# Antibody swaps against tropinone reductase I

The target is tropinone reductase I from Phaseoleae: MAETKLSCFKDKRWSLHGMTALVTGGTRGIGHAIAEELAEFGAAVHVCARKQQDIDRCLEEWNNKGLRITGSVCDVQSHDQRKKLMENVAFIFQGKLNILV

The starting antibody Fv, numbered sequentially along each chain: VH: EVQLVESGGALVQPGRSLRLSCAASGFSFLNTSMHWVRQAPGKGLEWVSGINQLLGTAGYADSVKGRFTISRDNAKNSLYLQVNSLRAEDTALYYCVKRSPSFDGTFNLKHLSYYWGQGTLVTVSS VL: DIVMTQFPLSLPVTPGEPASISCRSSQSLRLTESYTLLDWYLQKPGQSPQLLIYLASNRASGVPDRFSGSGSGTDFTLKISRVEAEDVGVYYCMQSREDPTFGQGTRLEIK

Backbone model:
């Protein structure tokens, strides 16, 4: 279902080019699918998750697909880790965040 | 180990063009911002152009805007600078520069640093 | 463009004495509470620039602890607590808050 719009990848009018996204929980399940789909539509994507090994695995997978996604460890239940995540995101996106998942 | 190897610098006449190349290895090229920085003989450092791999945007110093074009080939892990309409003031050693998070592919500002190549010399002279 | 201005441009020092180099930016370099995007480089004669300090105050790997960086906002200082002969070269501050720009450089020489 997520790929029912494959023809839209070829139409610049449907592109998310210039958009930036942070996807929490982006290394598995629905978060992983959302992060990958946003990047396939041209968004710049950053993901976070609790486990470094999951991030490393997903970044390798996405790099092999030619997708531009970065990632960092963050337990979103932790205030200090959320603050650090937002600082990293601000650096990565040059202060611009359009989409938060 | 990060390696950045520049090439394509030459002695050319004003108004000519060159294509500078930077072969990169030892890091994830897709997730790294890349830059060209130049240094005229006996002068300071001047940023020339950069490309943000994640955002897909390119920037240029005013002194080169409209004449220089930065580009890349991800399959070859290579960064390019097309330098057109060269002038005497473009004479410089051109460095390829990587702005990193660490090589492990995980963004971590603790390890943010610039890595510099050895440079390729462009001399513009009549 | 953010203009970076260094003082002094020439700094003769006696070995063993402290040295201080100032850098001022035309706009704040603060990105977040934790991150101020000001770096210091040393270019030794005949070499590519090497990173000394990143994010205003963090020493890069392998940099001796006699080097320290401080400051925030628009005013920054690089200090060398005890200058050694190997410290000779040109010191640059650089901002990366936007497209990078460099100070003019400070030439440190042993007198």
């Amino acid at each position: 279902m997520a790929e029912t719009k494959l023809s839209c990848f070829k139409d610049k009018r449907w592109s998310l080019h210039g958009m930036t996204a942070l996807v929490t929980g982006g290394t598995r399940g629905i978060g992983h699918a959302i992060a990958e789909e946003l990047a396939e539509f041209g968004a710049a994507v950053h993901v976070c998750a609790r486990k470094q090994q999951d991030i490393d695995r997903c970044l390798e997978e996405w790099n092999n697909k030619g997708l531009r996604i970065t990632g960092s460890v963050c337990d979103v239940q932790s205030h200090d880790q959320r603050k650090k995540l937002m600082e990293n995101v601000a650096f990565i996106f040059q202060g611009k965040l359009n989409i938060l998942v | 180990e990060v390696q950045l190897v520049e090439s394509g610098g030459a002695l050319v006449q004003p108004g000519r063009s060159l294509r500078l190349s930077c072969a990169a290895s030892g890091f994830s090229f897709l997730n790294t911002s890349m830059h060209w920085v130049r240094q005229a003989p006996g002068k300071g450092l001047e940023w020339v152009s950069g490309i943000n791999q994640l955002l897909g945007t390119a920037g240029y110093a005013d002194s080169v805007k409209g004449r220089f074009t930065i580009s890349r080939d991800n399959a070859k892990n290579s960064l390019y600078l097309q330098v057109n309409s060269l002038r005497a003031e473009d004479t410089a050693l051109y460095y390829c520069v990587k702005r990193s998070p660490s090589f492990d592919g995980t963004f971590n500002l603790k390890h943010l640093s610039y890595y510099w190549g050895q440079g390729t010399l462009v001399t513009v002279s009549s | 463009d953010i203009v970076m201005t260094q003082f002094p441009l020439s700094l003769p020092v006696t070995p063993g004495e402290p040295a201080s180099i100032s850098c001022r930016s035309s706009q704040s370099l603060r990105l977040t509470e934790s991150y101020t995007l000001l770096d210091w480089y040393l270019q030794k004669p005949g070499q590519s620039p090497q990173l000394l300090i990143y994010l205003a105050s963090n020493r890069a790997s392998g940099v001796p602890d006699r080097f320290s960086g401080s400051g925030s906002g628009t005013d920054f200082t690089l200090k060398i607590s005890r200058v050694e002969a190997e410290d000779v070269g040109v010191y640059y501050c650089m901002q990366s808050r936007e497209d990078p720009t460099f100070g003019q450089g400070t030439r440190l020489e042993i007198k």

All structures and binding outcomes here are computed predictions, not measurements.

## Variant 1

Heavy Phe107 packs against target Asn88, Phe91 and Ile92, and its backbone hydrogen-bonds to that of target Gly71. Should heavy F107Y count as a gain in binding?

Prediction: No, binding stays about level, and the starting design remains the incumbent. Tyr107 keeps no steady contact, perhaps because its hydroxyl suits this greasy patch poorly. New contacts, including heavy Ser28 with target Asn63, may compensate.

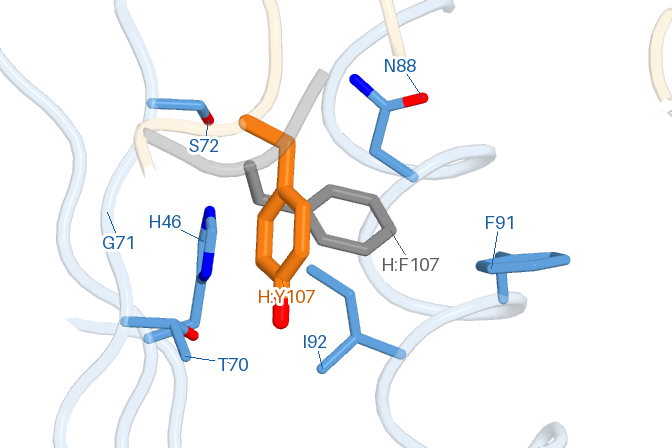
Heavy F107Y near target Gly71, Asn88, Phe91 and Ile92, with the old side chain gray, the new orange and the target blue. Throughout, dashed lines are the polar contacts of just the one model drawn; the text follows the consensus of the predictions, so the two can differ.

## Variant 2

Heavy Thr106 hydrogen-bonds to target Gln52 and Asp56, while heavy Leu109 rests on target Asn88 and Phe91. How would binding shift with heavy T106G + L109I?

Prediction: It would probably hold steady, so the incumbent stays. Gly106 only grazes target Val73, and Ile109 keeps target Phe91. Heavy Phe103 settles against target Asn88 and Ile92, possibly offsetting the lost hydrogen bonds.

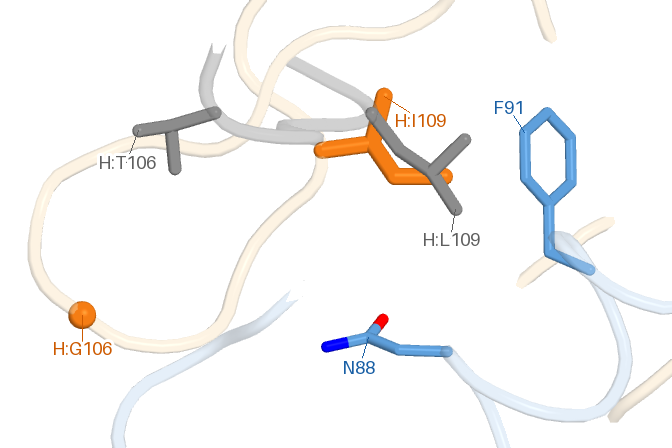
Heavy T106G + L109I near target Asn88 and Phe91, with the old binder overlaid on the new pose.

## Variant 3

In the incumbent, heavy Phe103 in CDR-H3 has no steady target contact. Following heavy F103M, how does binding compare?

Prediction: The variant is expected to bind better and becomes the incumbent. Met103 also lacks a steady contact, while heavy Pro101 replaces heavy Arg99 against target Phe91. That exchange occurs in both neutral variants too, so the contacts do not explain the gain.

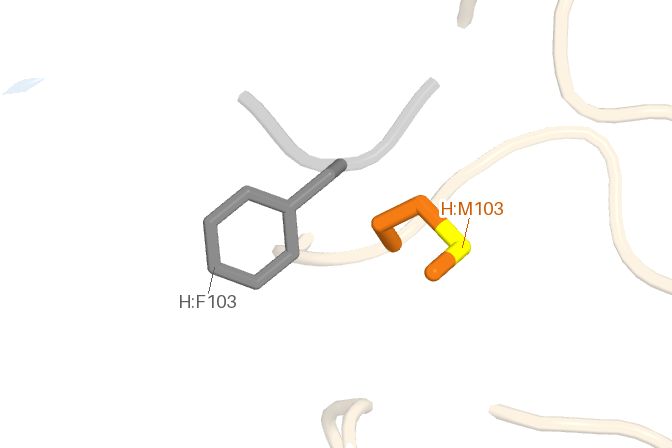
Heavy F103M, with no target residue close enough to draw.

## Variant 4

Heavy Thr106 now only brushes target Gln52, Ile55, Asp56, Leu59 and Gly71. Light Ala56 in CDR-L2 has no steady contact. Does heavy T106G + light A56V gain binding?

Prediction: No, modelled binding falls, and neither swap is kept. Gly106 grazes target Leu59 and Gly71, Val56 finds no partner, and heavy Leu54 and Leu55 lose some packing. Glycine may loosen CDR-H3, but variant 2 tolerates it, so the cause is unresolved.

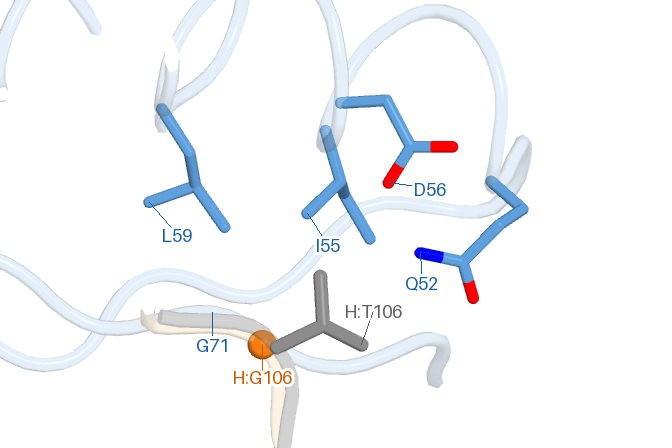
Heavy T106G near target Gln52, Ile55, Asp56, Leu59 and Gly71.

## Variant 5

In CDR-L1, light Ser34 hydrogen-bonds to target Glu87, and light Leu37 lies against target Phe91. What would light S34D + L37F do to binding?

Prediction: It would likely weaken sharply, and the incumbent stands. No reliable binding pose emerges. Aspartate may repel target Glu87, or the added ring may crowd target Phe91; the pair does not separate these effects.

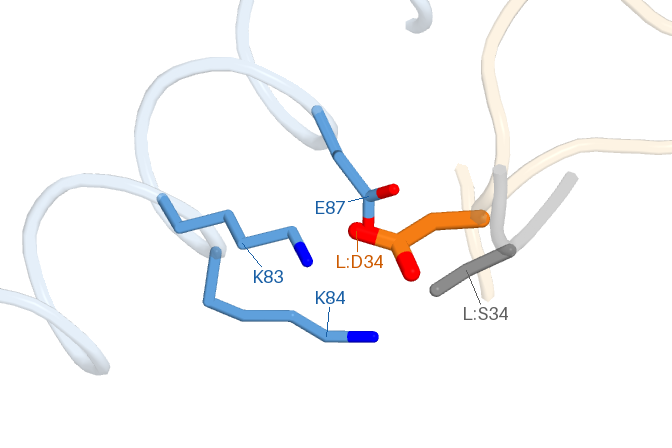
Light S34D overlaid on the earlier pose, near target Lys83, Lys84 and Glu87.

## Variant 6

Heavy Leu30 in CDR-H1 packs against target Gly66, Leu67 and Arg68. After heavy L30T, how does the variant compare with the incumbent?

Prediction: It is expected to bind comparably and is not adopted. The smaller Thr30 only skims target Asn63 and Gly66, suggesting that close packing here contributes little.

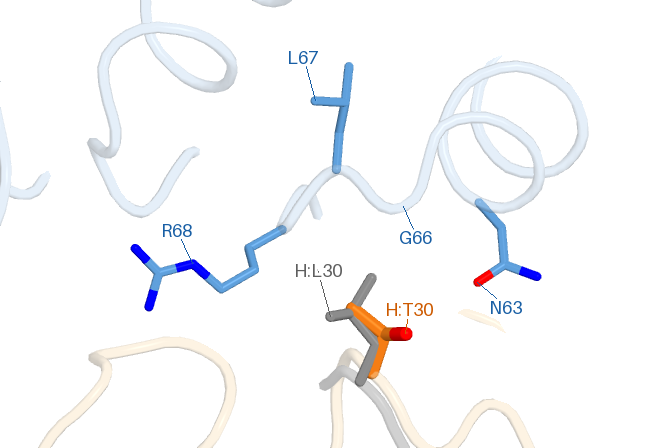
Heavy L30T near target Asn63, Gly66, Leu67 and Arg68.

## Variant 7

Heavy Leu55 in CDR-H2 sits against target Phe93 and Gln94, at the end of a helix. Is heavy L55F a gain-of-binding variant?

Prediction: No, it loses predicted binding, and leucine stays. Phe55 packs against target Gly18 instead, and neighbouring heavy Leu54 loses target Arg68 and Thr70. The ring may be too bulky for the leucine's place and so displace the loop.

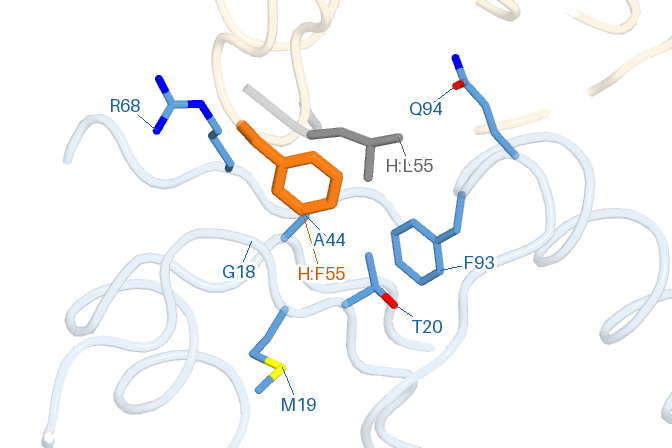
Heavy L55F near target Gly18, Arg68, Phe93 and Gln94.

## Variant 8

Light Leu31 packs against target Ala90 and Phe91. Light Tyr35 lies on target Glu87 and Phe91 and hydrogen-bonds to target Asn88. How would binding respond to light L31I + Y35E?

Prediction: It would probably fall steeply, so both swaps are dropped. The binder cannot be placed with confidence. Glutamate removes an aromatic surface and brings negative charge near target Glu87, a plausible cause, though isoleucine's different branching may also matter.

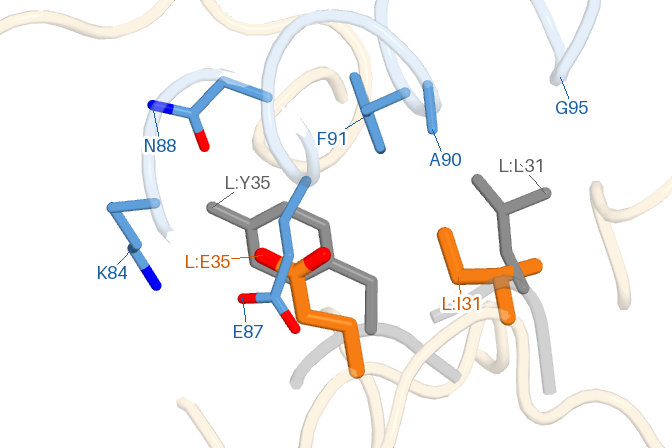
Light L31I + Y35E overlaid on the earlier pose, near target Glu87, Asn88, Ala90 and Phe91.

## Variant 9

Heavy Leu112 in CDR-H3 touches target Phe91, as does light Leu31, which also meets target Ala90. How does heavy L112I + light L31R compare with the incumbent?

Prediction: It is modelled as binding far worse and is discarded. Its pose is too uncertain to assign contacts. A charged arginine probably suits this nonpolar patch poorly, although reshaping heavy 112 could contribute.

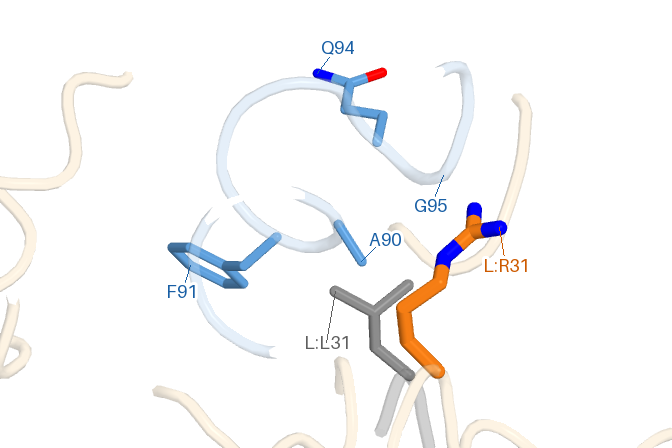
Light L31R near target Ala90, Phe91, Gln94 and Gly95.

## Variant 10

In CDR-H1, heavy Ser28 grazes target Asn63, and heavy Leu30 covers target Gly66, Leu67 and Arg68. Should heavy S28Q + L30D be considered a gain?

Prediction: No, the computed loss is large, and the incumbent holds. No dependable pose is found. Since threonine is tolerated at heavy 30, lost leucine packing seems an insufficient explanation. Aspartate's charge or the glutamine may be responsible.

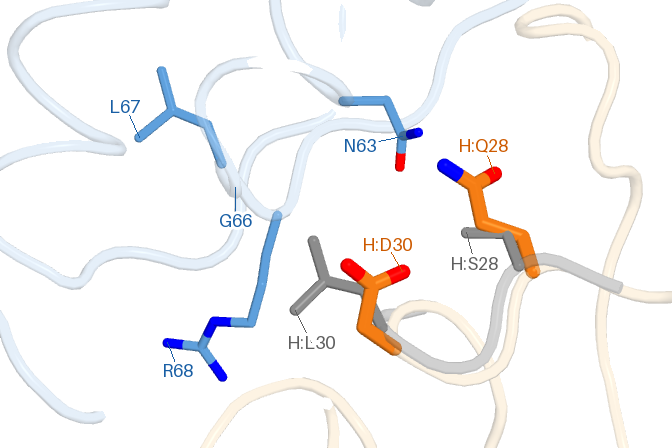
Heavy S28Q + L30D overlaid on the earlier pose, near target Asn63, Gly66, Leu67 and Arg68.

## Variant 11

Heavy Leu112 rests on the ring of target Phe91. How would binding shift with heavy L112K?

Prediction: It would likely weaken, so leucine is retained. Lys112 makes no lasting target contact. Its charged tip probably favors water over the hydrophobic cluster around that ring.

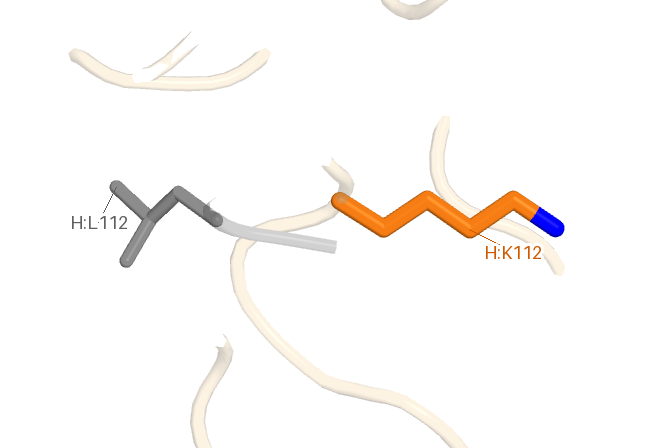
Heavy L112K, with the old binder overlaid on the new pose and no target residue within drawing range.

## Variant 12

Heavy Ser28 lightly touches target Asn63, and heavy Pro101 in CDR-H3 packs against target Phe91. Following heavy S28W + P101W, how does binding compare?

Prediction: Expected binding improves, making this the incumbent. Trp28 reaches target Leu59, Glu60 and Asn63, while Trp101 spans target Phe91 and Ile92. The large rings plausibly bury more surface, but neither earns the credit alone.

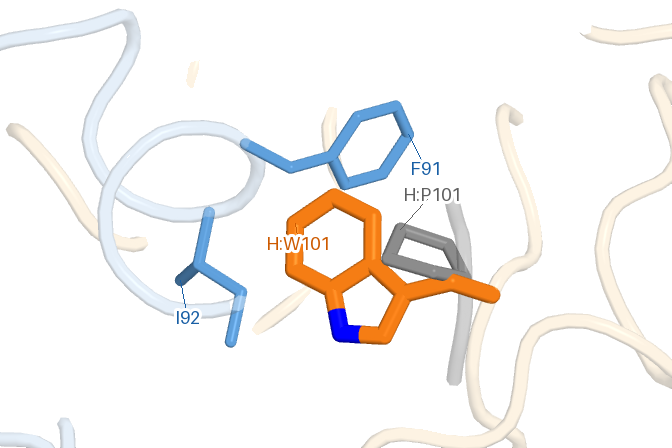
Heavy P101W near target Phe91 and Ile92.

## Variant 13

Heavy Trp28 lies against target Leu59, Glu60 and Asn63, whereas heavy Ala58 in CDR-H2 has no steady partner. Does heavy W28F + A58E gain binding?

Prediction: Yes, modelled binding rises, and both swaps enter the incumbent. Neither Phe28 nor Glu58 touches the target steadily, though heavy Asn108 now meets target Lys84. The contacts offer little explanation, but suggest that the packing at heavy 28 is dispensable.

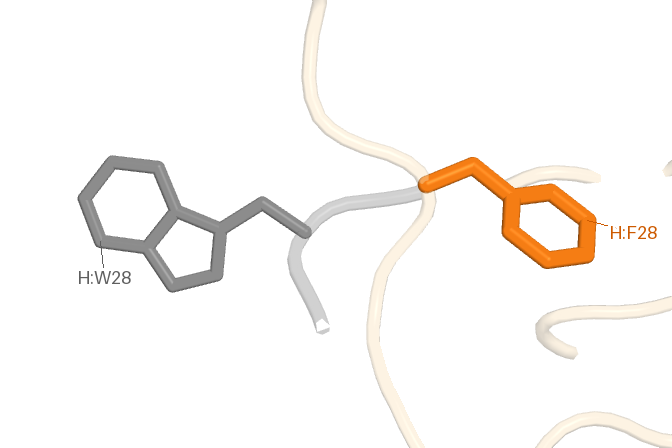
Heavy W28F, with the old binder overlaid on the new pose and no target residue near enough to show.

## Variant 14

Light Leu31 now only skims target Ala90, Phe91, Gln94 and Gly95. How would binding change with light L31K?

Prediction: It would probably weaken greatly, and leucine stays. Lys31 packs against target Phe91, but heavy Leu54 and Trp101 lose target Ile92, and heavy Gly56 loses its backbone hydrogen bond to target His17. A charge at this nonpolar edge may shift how the whole antibody sits.

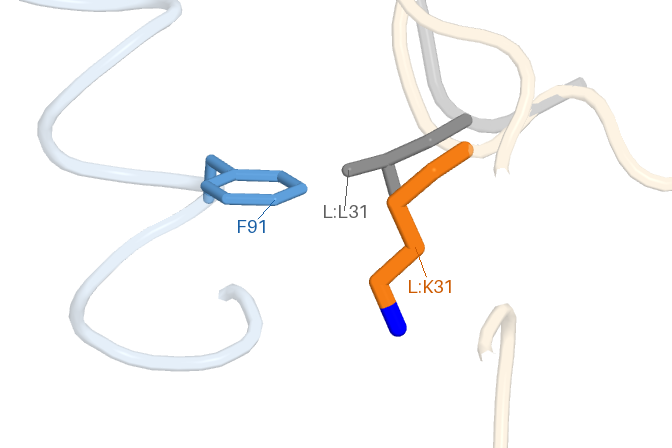
Light L31K near target Phe91, with the old binder overlaid on the new pose.

## Variant 15

Heavy Gln53 in CDR-H2 just brushes target Arg68. After heavy Q53Y, how does the variant compare with the incumbent?

Prediction: It is expected to bind far worse and is set aside. Tyr53 still only grazes target Arg68, while heavy Phe107 loses target Val89 and light Leu55 loses target Phe91. The local contacts do not explain the loss; the added bulk may act indirectly.

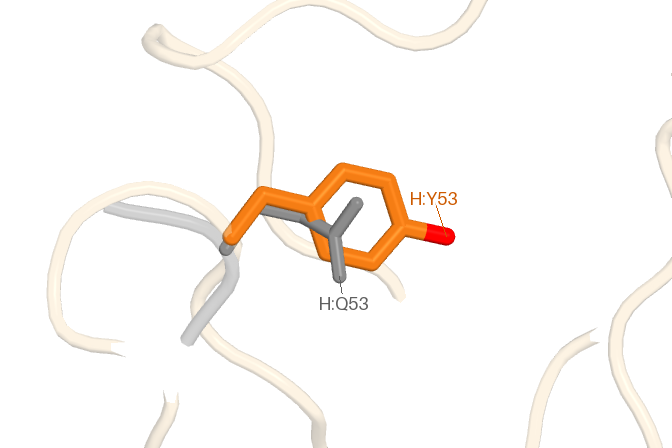
Heavy Q53Y, with no target residue close enough to draw.

## Variant 16

Heavy Leu55 packs against target Phe93 and Gln94 and makes a backbone hydrogen bond to target Arg68. Heavy Arg99 in CDR-H3 grazes target Phe91. Is heavy L55I + R99Y a gain?

Prediction: No, computed binding drops sharply, and the incumbent remains. Ile55 adds target Gly18 and Thr20 to that packing but loses the hydrogen bond. Tyr99 still only skims target Phe91, and heavy Leu54 loses target Thr70. Isoleucine's branching near the backbone may distort CDR-H2, though the tyrosine could also be responsible.

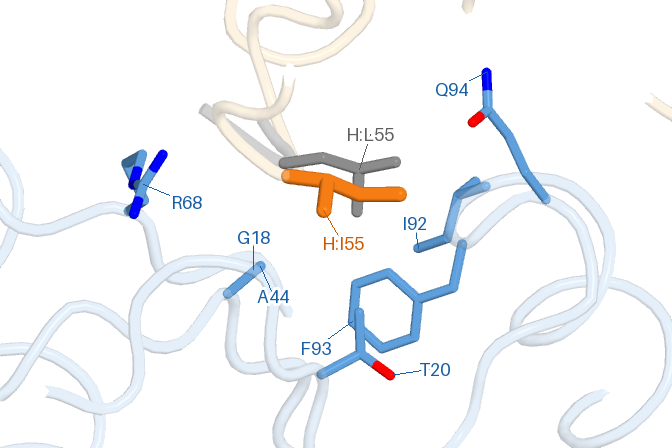
Heavy L55I near target Gly18, Thr20, Arg68, Phe93 and Gln94.

## Variant 17

Heavy Leu54 nestles among target Ala44, Thr70, Ile92 and Phe93, and heavy Phe107 among target His46, Ser72, Leu85, Asn88 and Val89. They make backbone hydrogen bonds to target Arg68 and Asn88, respectively. How would binding shift with heavy L54N + F107L?

Prediction: It would likely weaken severely, so neither swap is kept. No trustworthy pose results. Both positions lie between the target's helix and strands, where asparagine may be too polar at one and leucine too small at the other.

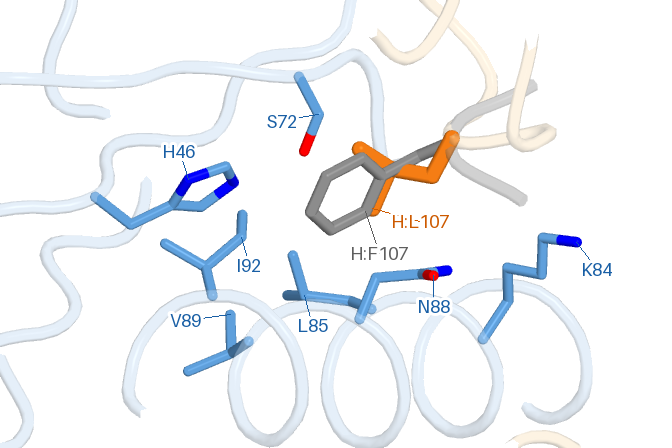
Heavy F107L near target His46, Ser72, Leu85, Asn88 and Val89.

## The resulting design

Variant 13 is the best overall, carrying heavy S28F + A58E + P101W + F103M relative to the start. It is predicted to bind far better than the starting design, with a confidently modelled interface.

Its sequence: VH: EVQLVESGGALVQPGRSLRLSCAASGFFFLNTSMHWVRQAPGKGLEWVSGINQLLGTEGYADSVKGRFTISRDNAKNSLYLQVNSLRAEDTALYYCVKRSWSMDGTFNLKHLSYYWGQGTLVTVSS VL: DIVMTQFPLSLPVTPGEPASISCRSSQSLRLTESYTLLDWYLQKPGQSPQLLIYLASNRASGVPDRFSGSGSGTDFTLKISRVEAEDVGVYYCMQSREDPTFGQGTRLEIK

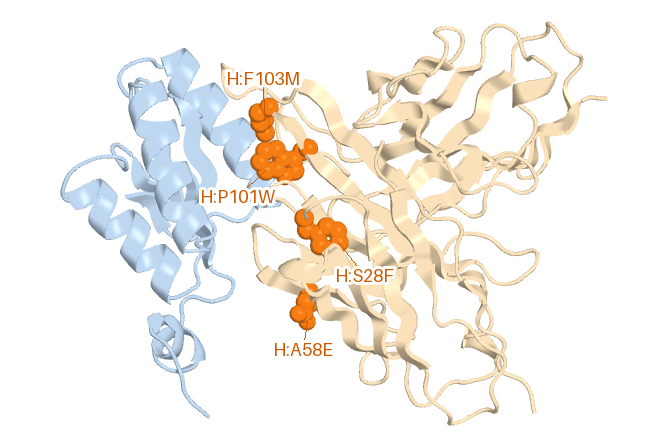
The final complex, with the target pale blue, the binder pale orange and side chains that differ from the start as orange spheres.

## What this target wants

The predictions favor a nonpolar collar around target Phe91: aromatic side chains at heavy 101 and light 35, and leucines at heavy 109 and light 37 and 55. Single swaps also favor leucine over lysine at heavy 112 and light 31.

Between helix and strands, the favored design seats heavy Leu54 and Phe107, with heavy Leu55 alongside. Backbone hydrogen bonds tie CDR-H2 to target Arg68 and His17. On the helix's polar side, light Thr32, Ser34 and Tyr35 offer neutral hydrogen-bonding groups to target Glu87 or Asn88, and light Glu33 forms a salt bridge with target Lys83. Many of these roles rest on contacts or paired swaps; only methionine at heavy 103, which ends up against target Asn88, is an isolated gain.

The predictions argue against positive charge beside target Phe91 and aromatic rings at heavy 53 or 55. Less certainly, they discourage acids at light 34, light 35 and heavy 30. Even a faint contact, as at light 31 or heavy 53, does not mean that a position is free to change.